# Reshaping a minibinder against SAR1A

The starting design was a 71-residue minibinder, modelled with its first strand alongside a strand of the target and its first helix against a neighboring helical surface. The target was SAR1A, a GTP-binding protein from flowering plants.

Target sequence: MLVFWLLSDQVDAVVYLVDAYDKERFAESKKELDALLSDDSLANVPFLILGNKIDIPYAASEDELRFHLGLNNFTTGKGKVNLTDSNVRPLEVFMCSIVRKMGYGDGFKWVSQYIK

Starting binder: QPLMVIIMIKKLPGSPGSGEEEAEMEEFTRELTEMIMPIIKEALEEEDEEDKEFVINTSYLPIRVLVKFPQ

Modelled complex:
Amino acid sequence: MLVFWLLSDQVDAVVYLVDAYDKERFAESKKELDALLSDDSLANVPFLILGNKIDIPYAASEDELRFHLGLNNFTTGKGKVNLTDSNVRPLEVFMCSIVRKMGYGDGFKWVSQYIK
Amino acid sequence: QPLMVIIMIKKLPGSPGSGEEEAEMEEFTRELTEMIMPIIKEALEEEDEEDKEFVINTSYLPIRVLVKFPQ
Repeated sequence: MLVFWLLSDQVDAVVYLVDAYDKERFAESKKELDALLSDDSLANVPFLILGNKIDIPYAASEDELRFHLGLNNFTTGKGKVNLTDSNVRPLEVFMCSIVRKMGYGDGFKWVSQYIK
Repeated sequence: QPLMVIIMIKKLPGSPGSGEEEAEMEEFTRELTEMIMPIIKEALEEEDEEDKEFVINTSYLPIRVLVKFPQ
């Protein structure tokens, strides 16, 4: 039972991990991501999208992943952002390789600025 | 391999913020990364794909981490 976060408290950040090599499942990944993005309880929650497995040849690029997940007009910038009052939730895509220990550190640096 | 792994992060009460936000954010980012990545690696190997919850005690604030698997 998901008791602790379901009881009342707002989630402070979502990290959404997607296999960037498994392109045949991007449609399913988009469907699930869309469900999360449309959830009223997550409407103001920052989203960090991690595209994993860039160490594998022909894994999707960041642009390909952004396109296939429908995020072209949803990303908010990887710099220091000042989105305190807007209806725009912080959301960005970072490519990574968990096996090579690369890329996700920048993503966590980005999202942590919204966790206070 | 699961289709995707969803990590939900919730800060918990108990740690006061300090006035040195920039230094705290660097350490918090490092701790967040170092503590969450093993959880993600374990979730990627998880066969039953059952939701799990963890509490991570960083030097800045404690965090509840929920690992979810979509159906």

All structures and binding changes described here came from computer prediction, and none was measured.

Binder residues V5, I7 and I9 paired their backbones with target L17, V15, A13 and D12. Along the binder's helix, T29, L32, T33, I36 and M37 gathered around target F108, with Y104 and I98 nearby. Each candidate introduced replacements into the best binder so far, called the reference, and was compared with it.

## 1. M4K and E53M

With M4K in the first strand and E53M in the second, predicted binding was greatly reduced. Binder M4 had rested against target Y16, S29 and E32. Lysine gave up Y16 and E32, touched E28, and brought its positive charge near target R25, while binder L3 lost its hold on R25 and E28. Position 53, previously without a lasting contact, now met target L7. Charge repulsion may have contributed, though the replacements were not tested separately. The starting design remained the reference.

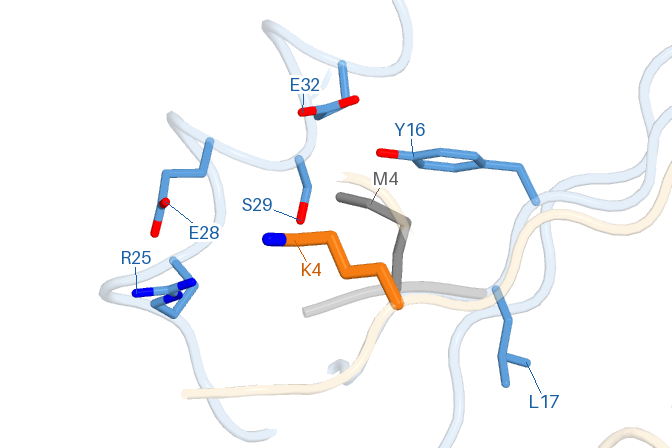
M4K with target Y16, R25, E28, S29 and E32; the old side chain is gray, the new one orange and the target's residues blue. These views use one predicted model apiece and draw its polar contacts as dashes; the text counts only contacts that most of the models share.

## 2. T29E and I40W

This candidate put T29E and I40W into the first helix and scored far below the reference. Binder T29 had lain against target F108 and K109 and hydrogen-bonded to S112, while I40 only grazed target L17 and I98. Afterward, the complex could not be modelled reliably, so there were no new contacts to interpret. A charge beside an aromatic ring or the bulk of tryptophan could each have been at fault. Neither was kept.

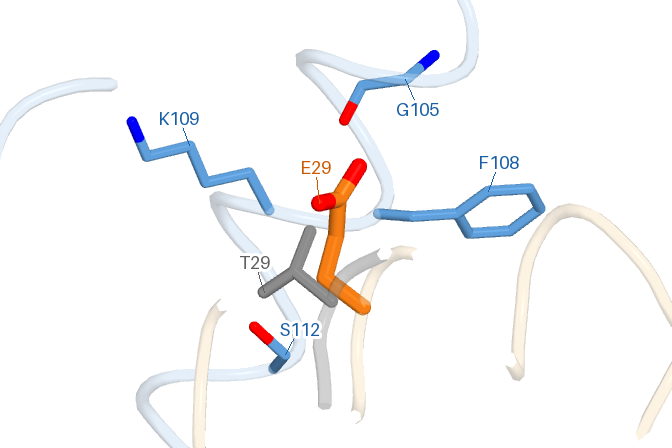
T29E with target F108, K109 and S112.

## 3. M4A and V5A

Predicted affinity rose when M4A and V5A were made together in the first strand. Binder A4 still touched target Y16 but no longer reached S29 or E32, and A5 kept both the backbone bond and the contact with target L17. The binder settled differently, with its L3 reaching target S29 and the backbone of its Q1 bonding to target R25. Smaller side chains may have let the strand seat more comfortably, although neither alanine could be credited alone. This became the reference.

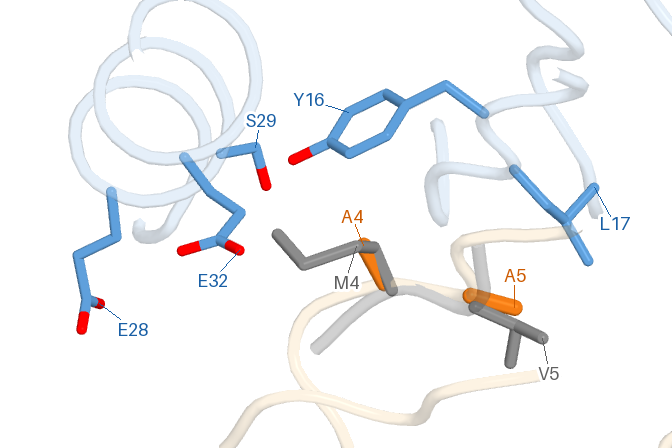
M4A and V5A with target Y16, L17, S29 and E32.

## 4. L3M

L3M, near the beginning of the first strand, came out ahead in the prediction. Like leucine, methionine lay against target R25, E28 and S29, but its backbone also formed a hydrogen bond with target D19. As the binder repositioned, its T29 gained contact with target F108 and K109, while its F28 left F108. An unbranched, flexible side chain plausibly fitted more easily among these polar helix residues. M3 joined the two alanines in the reference.

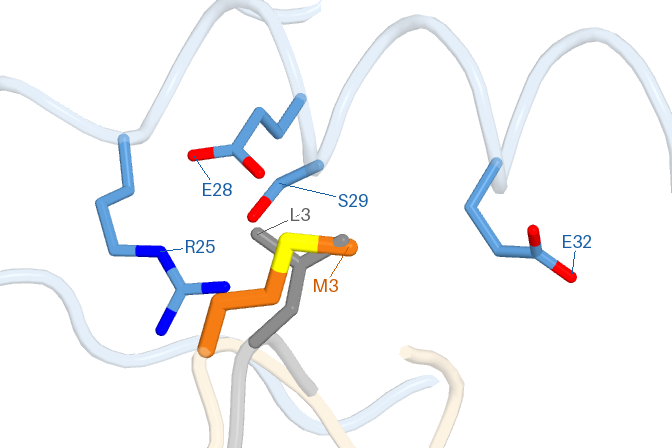
L3M with target R25, E28 and S29.

## 5. M25K and K41N

The helix replacements M25K and K41N were predicted to weaken binding. Binder M25 had only brushed target S112 and I115. Lysine hydrogen-bonded to the backbones of target S112, Q113 and I115, but also approached the positive K116. Binder N41 retained the contact with target I98. Repulsion and the cost of stripping water from lysine may have outweighed the new bonds, though the share due to N41 was unknown. The reference stayed as it was.

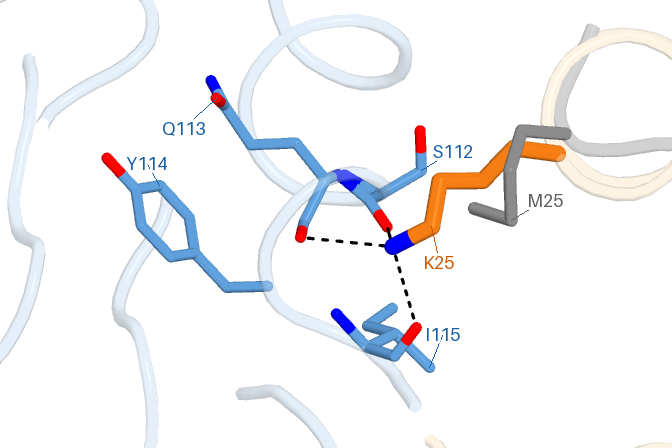
M25K with target S112, Q113 and I115.

## 6. I36A

Shortening a helix side chain with I36A reduced predicted binding. Binder I36 had leaned on target F108, whereas alanine made no lasting contact. Binder T29 also lost F108, although L32 gained it. The likely lesson was that this aromatic ring needed a hydrophobic partner long enough to reach it from position 36. Isoleucine was retained.

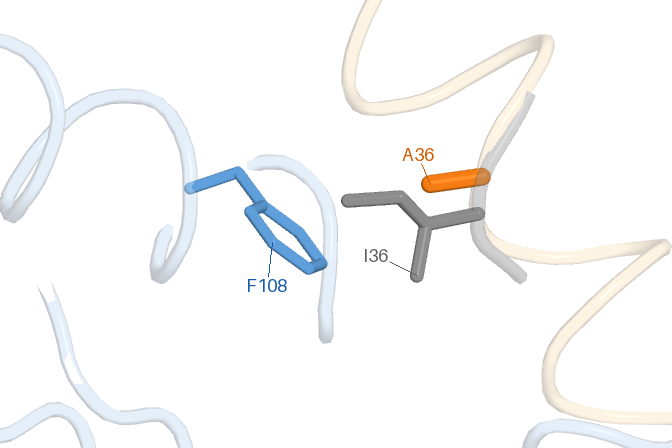
I36A with target F108.

## 7. P2A

P2A, in the loop before the first strand, came out behind in the prediction. Proline had made only glancing contact with target D19 and R25, and alanine just skimmed R25. Yet the binder moved, its T29 leaving target F108 and K109 as its F28 regained F108. The local contacts explained little. Proline's ring restricts the backbone and may have helped position the strand, and it stayed in the reference.

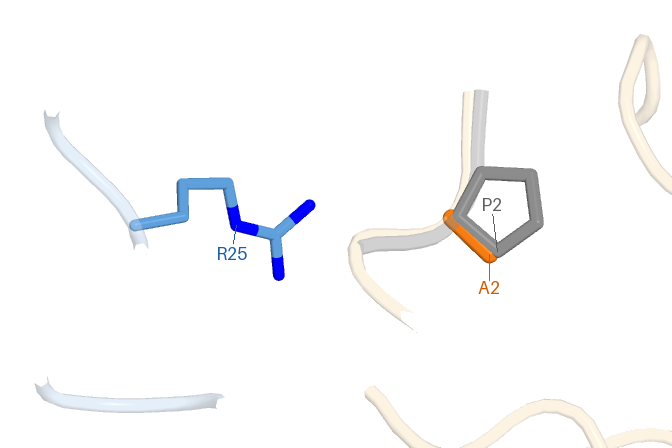
P2A with target R25.

## 8. P2G and M37V

Predicted affinity fell sharply with P2G in the opening loop and M37V in the helix. Binder M37 had spanned target I98, Y104 and F108, but the shorter valine reached only Y104. Binder G2 gained a backbone bond to target R25, while neighboring M3 lost its bond to target D19 and its contacts with R25 and E28. A looser chain end and thinner hydrophobic coverage were both plausible causes. Neither replacement was carried forward.

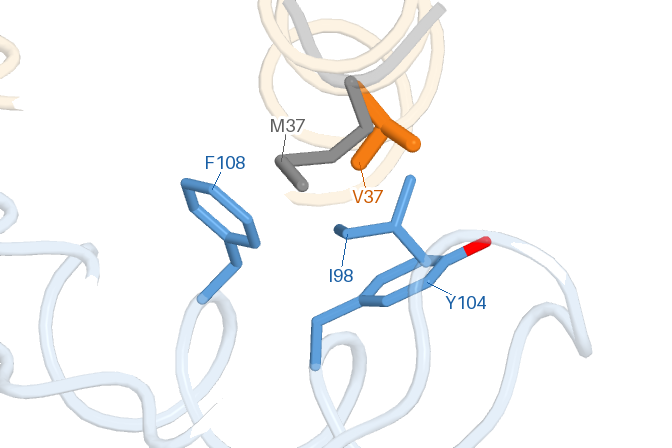
M37V with target I98, Y104 and F108.

## 9. A5V and P62R

A5V restored the first strand's original valine, P62R altered the third strand, and together they improved predicted binding. Binder V5 kept alanine's backbone bond and contact with target L17, and position 62 had no persistent target contact before or after. The notable gain lay elsewhere, as binder loop residue S18 hydrogen-bonded to the backbones of target S112 and I115. Meanwhile, binder M3 lost its bond to target D19.

Valine generally suits strands, and removing a proline can regularize one, so the benefit may have been indirect. The two effects could not be separated. The new reference carried M3, A4, V5 and R62.

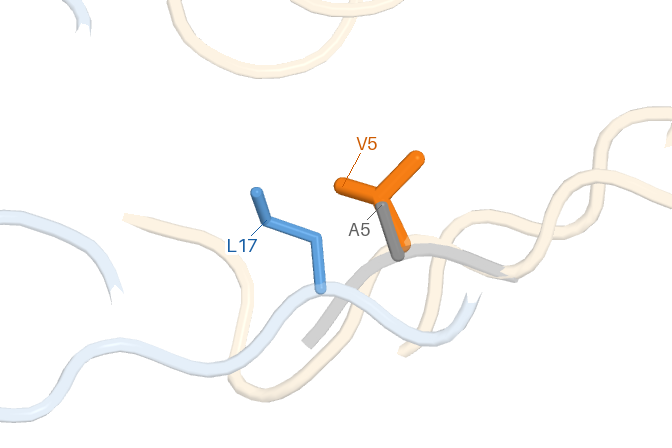
A5V with target L17.

## 10. I36E

The candidate with I36E in the helix scored far below the reference. Glutamate lost isoleucine's contact with target F108, and binder S18 lost its bonds to target S112 and I115. A new salt bridge between binder E21 and target K80 did not compensate. Taken with the alanine result, this suggested that position 36 needed both reach and nonpolar character. I36 stayed.

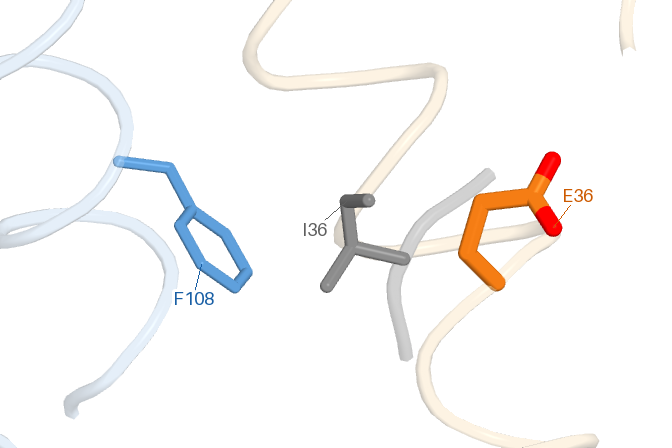
I36E with target F108.

## 11. K10R and R64L

Combining K10R in the first strand with R64L in the third reduced predicted binding. Binder K10 had scarcely met the target, whereas arginine formed a salt bridge with target D9 and bonded to the backbone of Q10. Position 64, formerly without a stable contact, now touched target L2 and L6. However, the binder shifted and its S18 lost bonds to target S112 and I115. The new contacts may have come at the expense of the existing fit, and the pair was set aside.

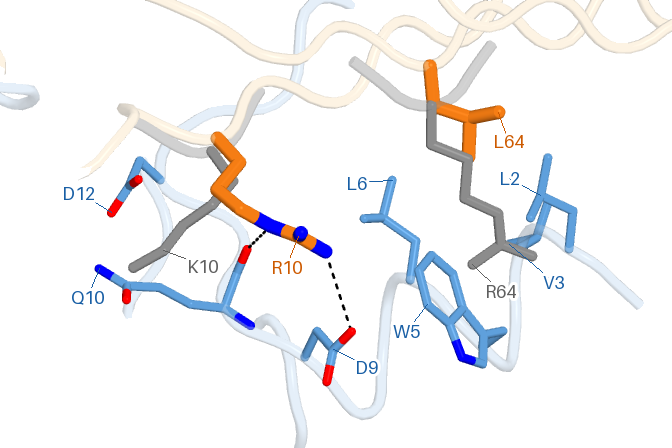
K10R and R64L with target L2, L6, D9 and Q10.

## 12. K11D and T33S

Predicted affinity fell with K11D in the first strand and T33S in the helix. Binder D11 preserved lysine's backbone bond to target D12 and its contact with I115, but lost K116. Binder S33, lacking threonine's methyl group, kept target Y104 but lost F108. The bonds from binder S18 to target S112 and I115 also disappeared. Either shortened side chain could have loosened the interface, and aspartate may also have been uncomfortable near target D12. The reference was retained.

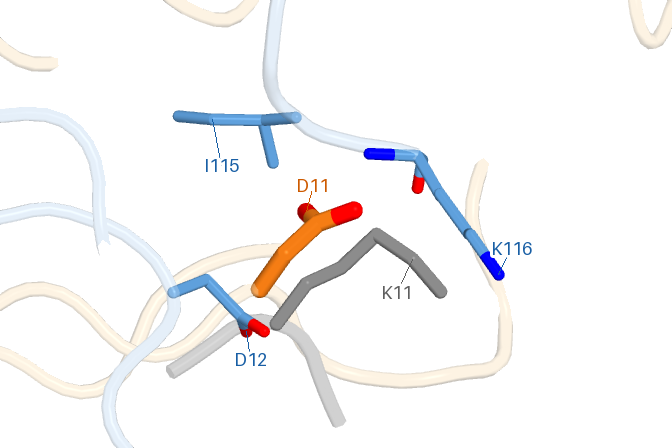
K11D with target D12, I115 and K116.

## 13. K11Y and K68Y

K11Y and K68Y, in the first and third strands, finished far behind in the prediction. Binder Y11 kept lysine's contacts with target D12, I115 and K116. At position 68, a salt bridge to target E32 gave way to a hydrogen bond from neutral tyrosine. The binder also moved, pulling its M3 off target E28 and S29 and its A4 off Y16. The lost charge pair or the added aromatic bulk could have been responsible. Both lysines stayed.

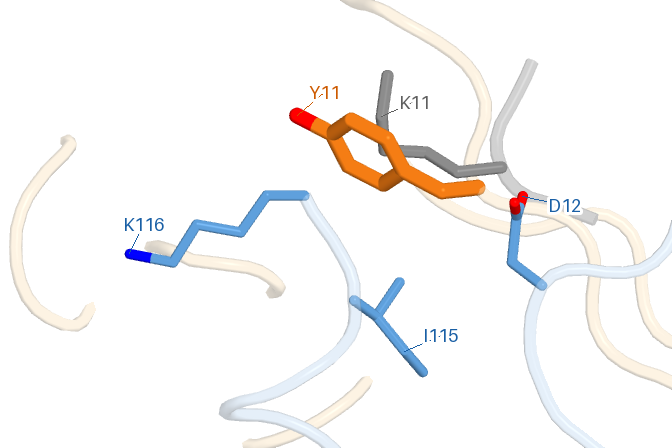
K11Y with target D12, I115 and K116.

## 14. I9R and T33F

I9R in the first strand, together with T33F in the helix, was predicted to weaken binding severely. Binder I9 had paired its backbone with target D12 and A13, but arginine lost those bonds and touched Q10. Binder F33 kept target F108 and lost Y104. The backbone bond to target L17 passed from binder V5 to A4, suggesting that the strand had slipped out of register. Either larger side chain might have forced this, and neither was adopted.

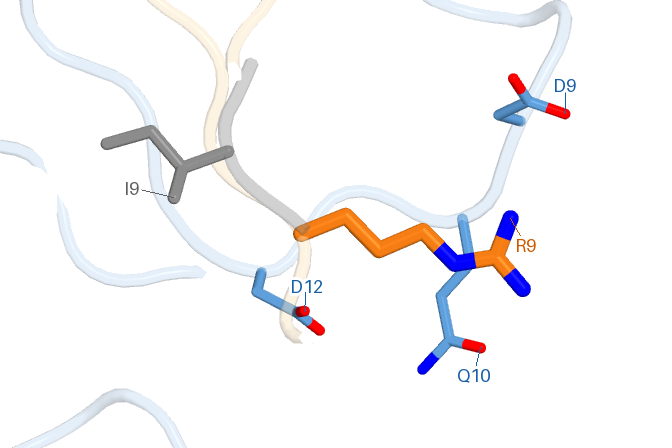
I9R with target D9, Q10 and D12, with the old binder laid onto the new pose.

## 15. I6T

I6T, in the first strand, left predicted binding essentially unchanged. Threonine kept isoleucine's contacts with target Y16 and L36 but lost E32, and the salt bridge from binder E22 to target K109 lapsed. Both side chains branch at the beta carbon, which may explain why the smaller, more polar one was tolerated. Without a gain, the reference kept I6.

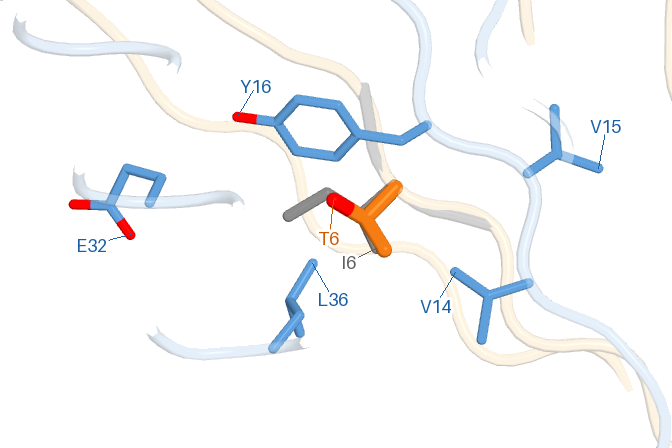
I6T with target Y16, E32 and L36.

## 16. E20L

With E20L, in the loop leading into the helix, predicted binding was reduced. Binder E20 had only a faint contact with target K116, and leucine found no regular partner. Nearby, binder S18 again lost bonds to target S112 and I115. Glutamate may have helped hold the loop in place through attraction to K116 or its preference for water. It was retained.

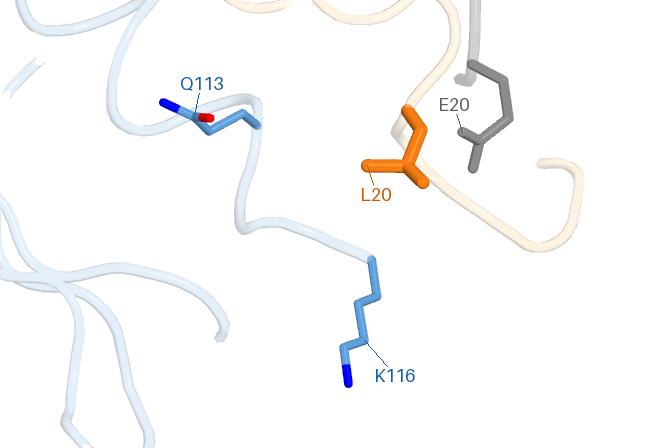
E20L with target Q113 and K116.

## 17. V5I

Predicted affinity held about level with V5I in the first strand. Isoleucine preserved valine's backbone bond and contact with target L17. Elsewhere, binder I7 lost its side-chain contact with target V15, and binder L44 left target L17. The extra carbon seemed to offer no net benefit, so V5 remained.

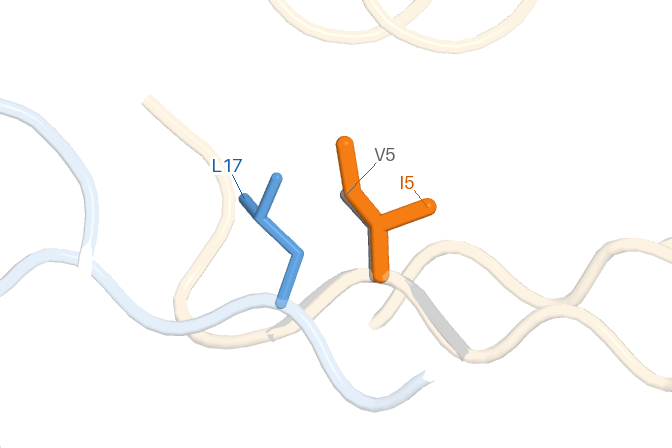
V5I with target L17.

## The resulting binder

The best design overall was candidate 9, which differed from the start by L3M, M4A and P62R. It scored far above the starting design, and its interface was predicted with confidence.

Final binder: QPMAVIIMIKKLPGSPGSGEEEAEMEEFTRELTEMIMPIIKEALEEEDEEDKEFVINTSYLRIRVLVKFPQ

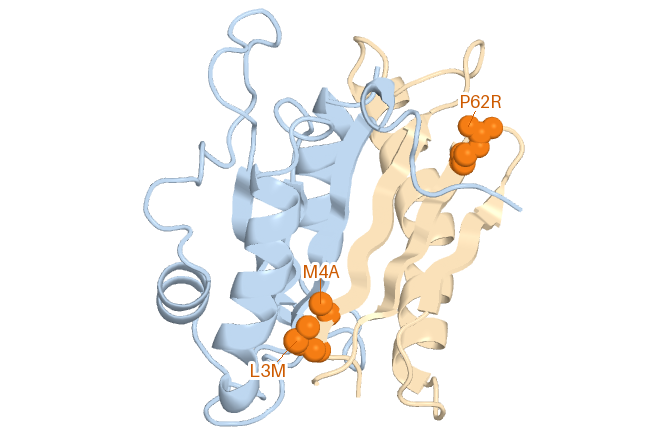
The whole final complex, with the target pale blue, the binder pale orange and the side chains changed by L3M, M4A and P62R as orange spheres.

## What SAR1A asked of a binder

The predictions favored a strand held in register, with binder positions 5, 7 and 9 bonded to the backbones of target L17, V15, A13 and D12. Valine and isoleucine served about equally at position 5, as did isoleucine and threonine at 6. Ahead of them, the preferred pattern was a rigid proline at 2, a flexible methionine at 3 and a small alanine at 4, though the alanine's effect was never isolated.

On the helix, the predictions favored largely nonpolar coverage of target F108, Y104 and I98 by binder T29, L32, T33, I36 and M37. The clearest evidence was for a substantial hydrophobic side chain at 36. Around this core, the best design used binder S18 to bond with target S112 and I115, kept an acidic residue at 20, and paired binder K68 with target E32.

The changes to avoid, as far as these predictions went, were shrinking or charging position 36, removing P2 and making position 20 hydrophobic. Paired replacements also cautioned against lysine near target R25 or K116 at binder positions 4 and 25, and against added bulk at 9, 33 or 40. Extra contacts often failed to improve predicted binding when the strand, helix or connecting loop lost its existing hold.